Student: The target is an ABM domain-containing protein, with this sequence: MDGTGRIGRLMMMRAQPGRGSELADALVRVAEGLRGFPGCELYLVSQDRSAPDTVRVTEVWADEAAAQAALAAPAADSTAPSVNDVLAMLAGPPERVDVVPLGGVGAGDAGR

The starting nanobody is: EVQLVESGGGLVQAGGSLRLSCVASGINLDGHLNAWYRQPPGNERDWVATIYNAKLQYADSVKGRFTVSRDNAKNTLYLQMNSLEPEDTATYYCWDFNHNIWGQGTLVTVSS

Backbone model:
């Protein structure tokens, strides 16, 4: 199987003051909505221990098309907020670093 | 090459109107998550408005005064700004989430 074309994103999102846990909970619901989504290999939500209004998401997708399909999919019911709902919780734009996933434990590799 | 170019900024009296344009080249904006942000002098970049899947969302400070739209045939994002206030003075940026690119910005100055 070909692992070329895998993409990763390192997202950092700063919630409006005091809304960090609300943002984290919302993003965990986004992650739960991605369970089994074709090409989603990792969607890990982490709250910064020293700055609770900062939430980070580590993403790995099989390819660019999978990531775009997930973004275009209708928001799940009450279990997943829309992208607009997430952006409205932020103090500024999300920071995104596009990366090449090189491997690891838990990064969506099958049969390791 | 992929590029976003904003235009339409300028000096305007309080109560006036401006329409900002953001022309994309090298990508097609149809179906993308696009947003306007603004950076007031000496401050951080603040969220203004988002357009995604025909859904529009606005920061509270601009609701009822600003309208975001997209003309897919012209590959152009717009921000109609009415009832401008001195607090709206900022450099305005357009953003394409799907490709993580920003324009260079267009300055809006609202004089009292």
């Amino acid at each position: 199987m070909d692992g070329t074309g895998r993409i990763g994103r390192l997202m950092m999102m700063r919630a409006q003051p005091g809304r960090g846990s609300e943002l984290a909970d919302a993003l965990v619901r986004v992650a739960e909505g991605l369970r089994g989504f074709p090409g989603c290999e990792l969607y890990l939500v982490s709250q910064d221990r020293s700055a609770p209004d900062t939430v980070r998401v580590t993403e790995v997708w099989a390819d660019e098309a999978a990531a775009q399909a997930a973004l275009a999919a209708p928001a799940a019911d009450s279990t997943a907020p829309s992208v607009n709902d997430v952006l409205a919780m932020l103090a500024g734009p999300p920071e995104r670093v596009d990366v090449v996933p090189l491997g690891g434990v838990g990064a969506g590799d099958a049969g390791r | 090459e992929v590029q976003l170019v904003e235009s339409g900024g300028g000096l305007v009296q309080a109560g006036g109107s401006l329409r900002l344009s953001c022309v994309a080249s090298g990508i097609n904006l149809d179906g993308h998550l696009n947003a306007w942000y603004r950076q007031p002098p000496g401050n951080e970049r603040d969220w203004v408005a988002t357009i995604y899947n025909a859904k529009l969302q606005y920061a509270d400070s601009v609701k009822g005064r600003f309208t975001v739209s997209r003309d897919n045939a012209k590959n152009t994002l717009y921000l109609q700004m009415n009832s401008l206030e001195p607090e709206d003075t900022a450099t305005y940026y357009c953003w394409d989430f799907n490709h993580n690119i920003w324009g260079q910005g267009t300055l809006v100055t609202v004089s009292s």

Tutor: Every structure and outcome here comes from a structural model, so the effects are plausible predictions that no measurement has confirmed.

Student: Numbering each chain sequentially, the first step makes F97S and N100D in the binder's CDR3. Phe97 rests against target Leu71, and both old residues hydrogen-bond to target Arg96. What happens?

Tutor: Predicted binding is weaker, and the model finds no reliable pose. Serine gives up a hydrophobic ring and aspartate adds a charge near target Asp98, so either could be responsible.

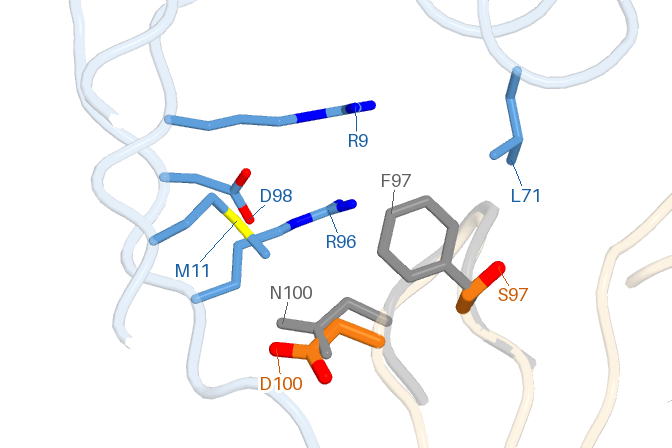
F97S and N100D near target Met11, Leu71, Arg96 and Asp98, with old side chains gray, new ones orange and target residues blue. Only one of the repeated predictions is pictured each time, with dashes for its possible hydrogen bonds; a bond that most other predictions lack is treated as absent in the text.

Student: What about N53Q in CDR2 with H99N in CDR3? Neither old residue has a steady contact.

Tutor: The pair brings a predicted gain and is carried forward. Gln53 only brushes target Asn84, and Asn99 grazes target Gln68 and Arg96. The binder also shifts: its Trp47 moves from target Ala88 to Gly92 and Pro93, and its Tyr52 reaches Val83. This new seating may matter more than either light contact.

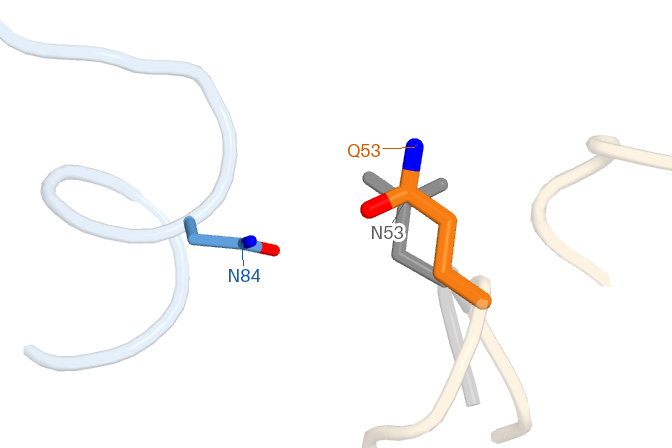
N53Q beside target Asn84, with the old binder overlaid on the new pose.

Student: Next is N100G. In the best design so far, Asn100 lies against target Arg96 and Asp98 and hydrogen-bonds to the latter.

Tutor: That is a large predicted loss, with no dependable pose. Glycine has no side chain to pack or bond with this target strand, and it may also loosen the loop.

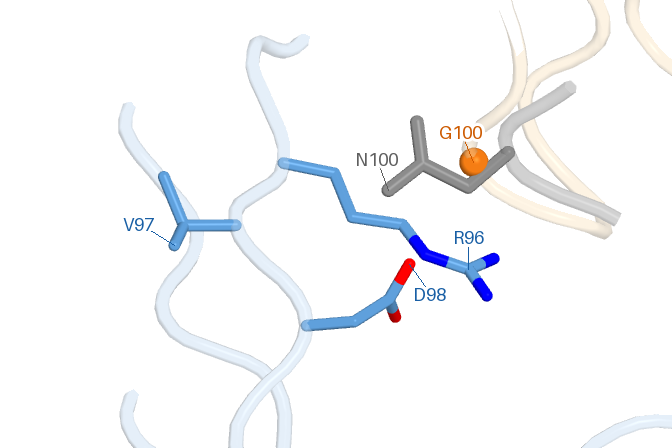
N100G beside target Arg96, Val97 and Asp98.

Student: And N28T in CDR1 with L56K in CDR2, where neither old residue steadily touches the target?

Tutor: Predicted binding is stronger, so both changes stay. The new residues make no steady contact either, which leaves the gain unexplained.

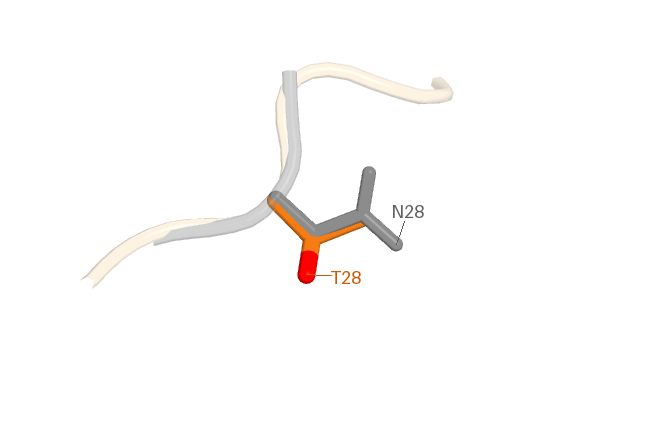
N28T, with no target residue close enough to show.

Student: Now take Y52I and N98D. Binder Tyr52 covers target Val83, Asn84 and Leu87, while binder Asn98 touches Leu71 and makes a backbone hydrogen bond to Arg96.

Tutor: Together they are predicted to be damaging. The binder's new Asp98 keeps the backbone bond but leaves target Leu71, which Ile52 now touches in a shifted pose. Binder Trp47 loses the target's Ala91 to Pro93 loop. Isoleucine may be too small to cover the helix as tyrosine does, though the added charge could also contribute.

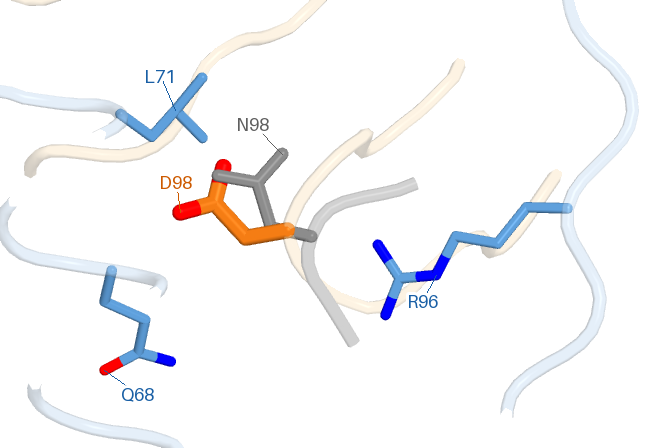
N98D among target Gln68, Leu71 and Arg96.

Student: How does N100R fare, replacing the asparagine that sits against target Arg96 and bonds to Asp98?

Tutor: Predicted binding is much weaker, and no trustworthy pose emerges. Arginine could in principle pair with target Asp98, but it is long, and its positive charge may be unwelcome beside target Arg96.

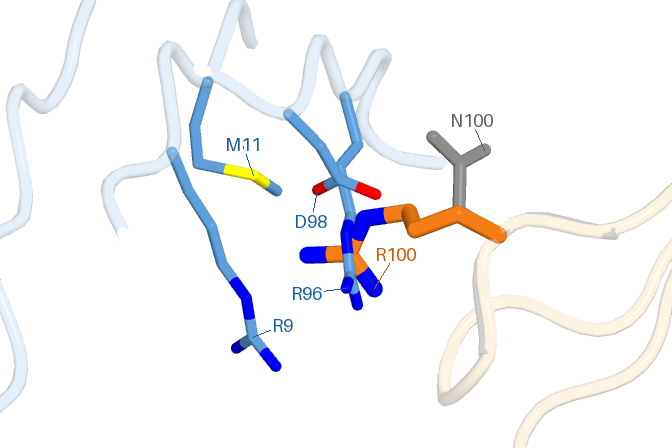
N100R overlaid on the earlier pose, near target Arg9, Met11, Arg96 and Asp98.

Student: The next step pairs Q53I with F97V. Gln53 grazes target Asn84. Phe97 nestles among target Met11, Leu71, Pro94 and Arg96, with a backbone hydrogen bond to Arg96.

Tutor: The result is a predicted loss. Ile53 has no steady contact, and Val97 hardly reaches Arg96. The binder moves, and a new salt bridge from its Glu44 to target Arg14 does not compensate. Valine probably underfills the space the ring occupies, although the two changes are not separated.

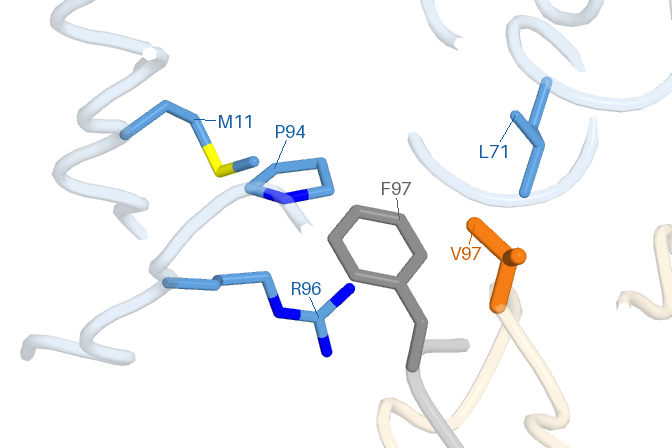
F97V among target Met11, Leu71, Pro94 and Arg96.

Student: What of Y52R with N100S? These replace the ring over target Val83, Asn84 and Leu87, and the amide bonded to target Asp98.

Tutor: Predicted binding weakens. Arg52 hydrogen-bonds to the backbone of target Leu71 instead, and Ser100 touches only Arg96. The pose shifts, taking binder Trp47 from the target loop to Ala88. One new bond seems a poor exchange for the helix packing and the Asp98 bond.

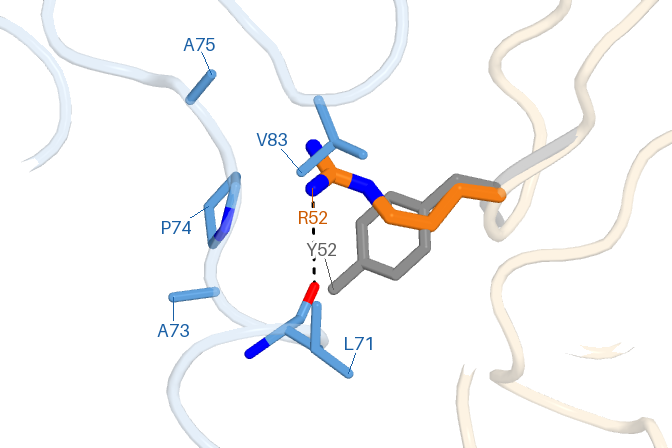
Y52R near target Leu71, Ala73 and Val83, with the old binder overlaid on the new pose.

Student: Suppose those same residues, with the same contacts, become Y52H and N100P.

Tutor: This too is predicted to be damaging. His52 rests on target Leu71 and bonds to its backbone, Pro100 touches only Arg96, and Trp47 again leaves the loop. A smaller, more polar ring may not substitute for tyrosine, and proline cannot donate a hydrogen bond to target Asp98.

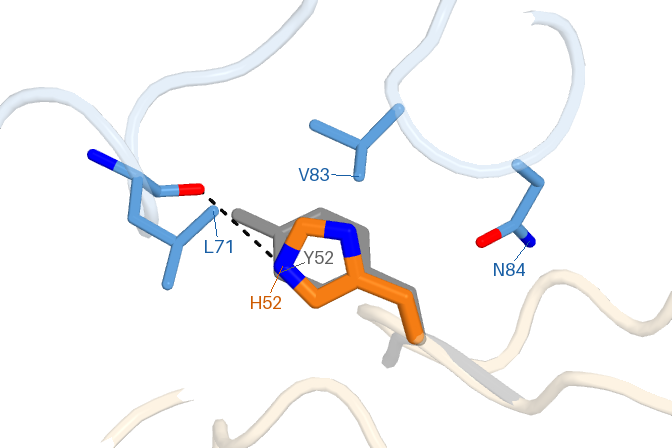
Y52H near target Leu71, Val83 and Asn84, with the old binder overlaid on the new pose.

Student: What does N34L do? Asn34, in CDR1, has no steady target contact.

Tutor: It causes a large predicted loss. Leu34 makes no steady contact either, yet the pose shifts: binder Leu33 trades target Leu87 for Val83, and Trp47 loses Ala91 and Gly92. Asn34 may support the binder's own shape, but direct contacts cannot explain this.

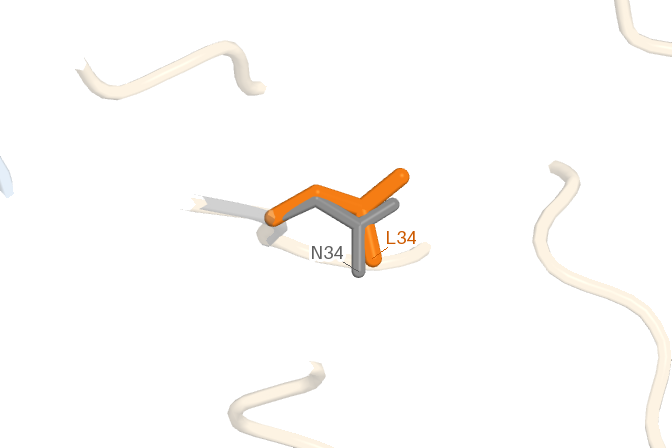
N34L, with the old binder overlaid on the new pose and no target residue near enough to draw.

Student: Then comes N100K, at the asparagine touching target Arg96 and Asp98.

Tutor: Predicted binding falls sharply, leaving no credible pose. As with arginine, a long, positive side chain seems a poor match for a spot that suits a short, neutral amide.

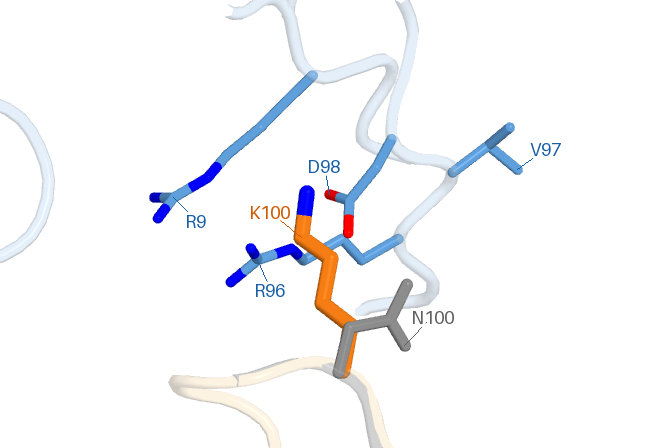
N100K overlaid on the earlier pose, near target Arg9, Arg96 and Asp98.

Student: How about L33S with Y52K? Leu33, in CDR1, leans on target Leu87, which Tyr52 covers along with Val83 and Asn84.

Tutor: The combination gives a predicted loss. Ser33 touches target Val83, and Lys52 bonds to the backbone of Leu71. In the shifted pose, binder Thr50 picks up Asn84 and Leu87, but Trp47 leaves the loop. Putting two polar side chains in place of largely nonpolar ones probably suits this helix poorly.

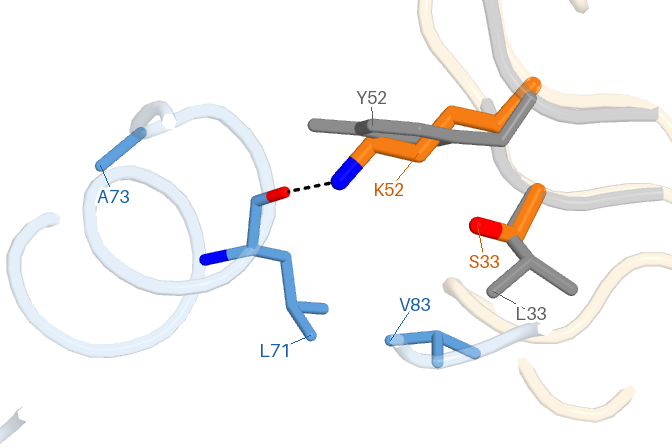
Y52K and L33S near target Leu71, Ala73 and Val83, with the old binder overlaid on the new pose.

Student: And K55L, in CDR2? Lys55 only skims target Asn84.

Tutor: This is predicted to be advantageous, and it joins the best design so far. Leu55 settles against target Leu87, alongside binder Leu33 and Tyr52. Extending that hydrophobic cluster likely outweighs the contact Trp47 loses with target Ala91.

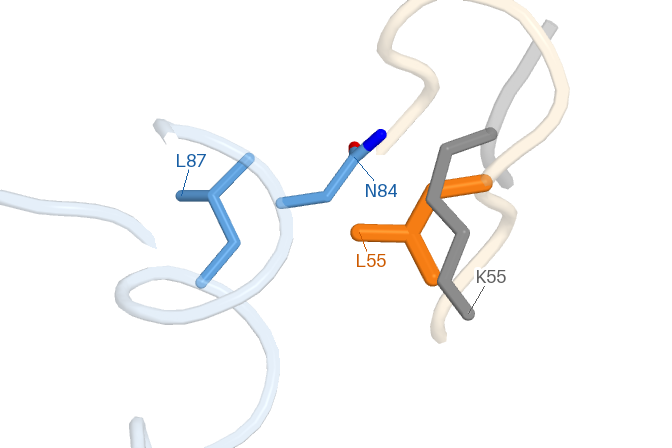
K55L beside target Asn84 and Leu87.

Student: Now Y52I comes with Q57M. Tyr52 still spans target Val83, Asn84 and Leu87, and Gln57, also in CDR2, hydrogen-bonds to the backbone of Leu87.

Tutor: Predicted binding is far weaker. Ile52 retains only Leu87, Met57 lies against target Gly92, and binder Asn100 stops packing on target Asp98. Methionine cannot reproduce the amide's hydrogen bond, and isoleucine covers less helix, so both may contribute.

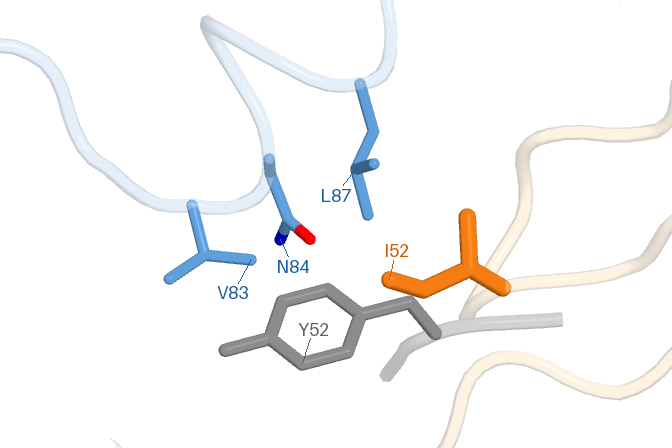
Y52I beside target Val83, Asn84 and Leu87.

Student: What follows from L55S with F97Y? Leu55 touches target Leu87, and Phe97 sits among target Met11, Leu71, Pro94 and Arg96.

Tutor: A large predicted loss follows. Ser55 has no steady contact. Tyr97 keeps Met11 and Arg96, including the backbone bond, but loses Leu71 and Pro94, and binder Asn98 loses its backbone bond to target Gln68. The extra hydroxyl may fit poorly, though giving up the leucine probably costs something too.

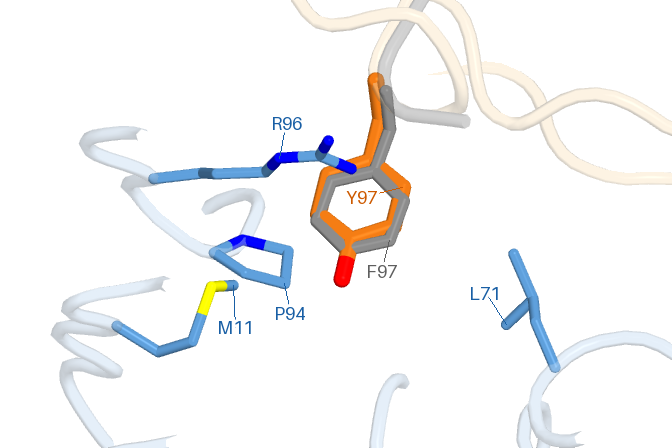
F97Y among target Met11, Leu71, Pro94 and Arg96.

Student: Consider N100Y, again replacing the asparagine that packs on target Arg96 and bonds to Asp98.

Tutor: It is predicted to be strongly damaging. Tyr100 rests on Arg96 and bonds to its backbone, but no longer engages Asp98. Seven replacements here, alone or paired, all come with predicted losses, suggesting that asparagine's size and bonding both matter.

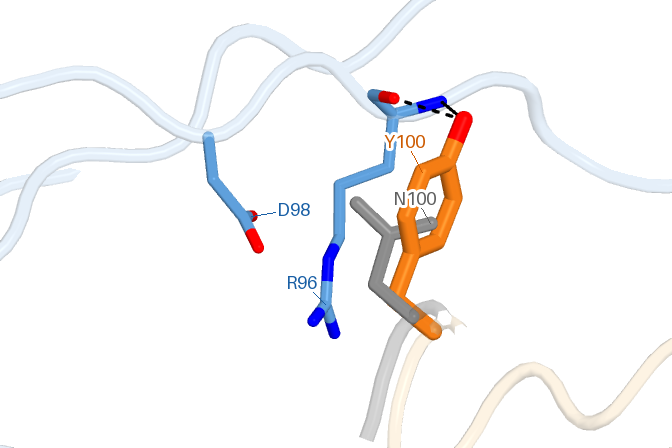
N100Y beside target Arg96 and Asp98.

Student: What about L55K with N98T? Leu55 rests on target Leu87. Binder Asn98 touches target Leu71 and makes backbone hydrogen bonds to Gln68 and Arg96.

Tutor: Predicted binding drops a long way. Lys55 merely grazes Asn84, and Thr98 keeps Leu71 but neither bond. The binder shifts, pulling Trp47 off target Gly92 and Pro93. Restoring lysine undoes an earlier predicted gain, and the branched threonine may also distort the loop's backbone.

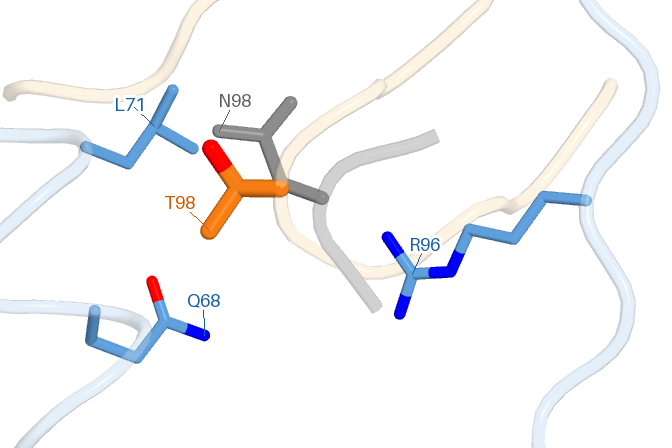
N98T among target Gln68, Leu71 and Arg96.

Student: And Q53G, where Gln53 just brushes target Asn84?

Tutor: That is predicted to be tolerated, with essentially no difference, so the best design so far keeps Gln53. Glycine makes no steady contact, suggesting that the light touch on Asn84 contributes little.

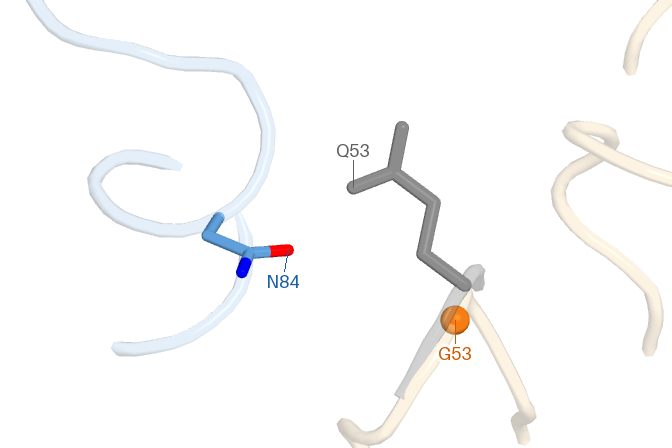
Q53G beside target Asn84.

Student: Which design is best overall?

Tutor: The one carrying N28T, N53Q, K55L, L56K and H99N. It has a confidently modelled interface and a large predicted gain over the start, and its sequence is: EVQLVESGGGLVQAGGSLRLSCVASGITLDGHLNAWYRQPPGNERDWVATIYQALKQYADSVKGRFTVSRDNAKNTLYLQMNSLEPEDTATYYCWDFNNNIWGQGTLVTVSS

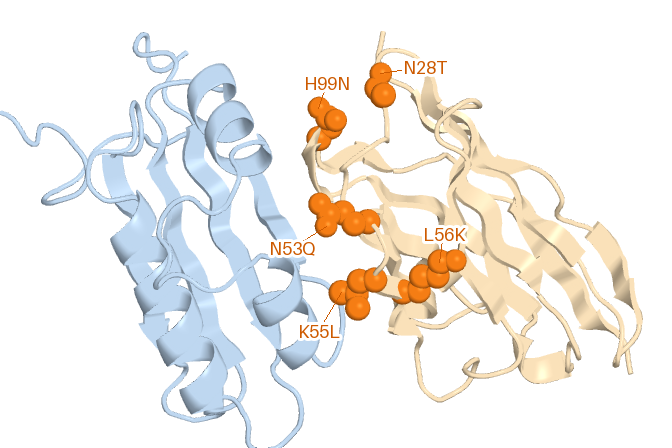
The final complex, with the target pale blue, the binder pale orange and side chains that differ from the start as orange spheres.

Student: So what does this target want from a binder?

Tutor: The predictions favor nonpolar cover for the target helix around Val83 and Leu87. The binder supplies leucines at 33 and 55 and a broad aromatic ring at Tyr52, with the Gln57 amide bonding to the helix backbone. Framework aromatics Tyr37 and Trp47 rest on the target loop at Pro93.

In CDR3, they favor phenylalanine at 97, filling the space among target Met11, Leu71, Pro94 and Arg96. Asparagine is preferred at binder position 98, with backbone bonds to target Gln68 and Arg96, and at 100, bonding to target Asp98. The evidence is firmest for Leu55 and Asn100, since the other contact positions on this list change only in pairs or not at all.

The predictions argue against glycine, long positive side chains or a bulky ring at 100, lysine at 55, and leucine at 34 despite its lack of contact. More tentatively, avoid replacing the rings at 52 and 97 or putting polar residues into the cluster around target Leu87.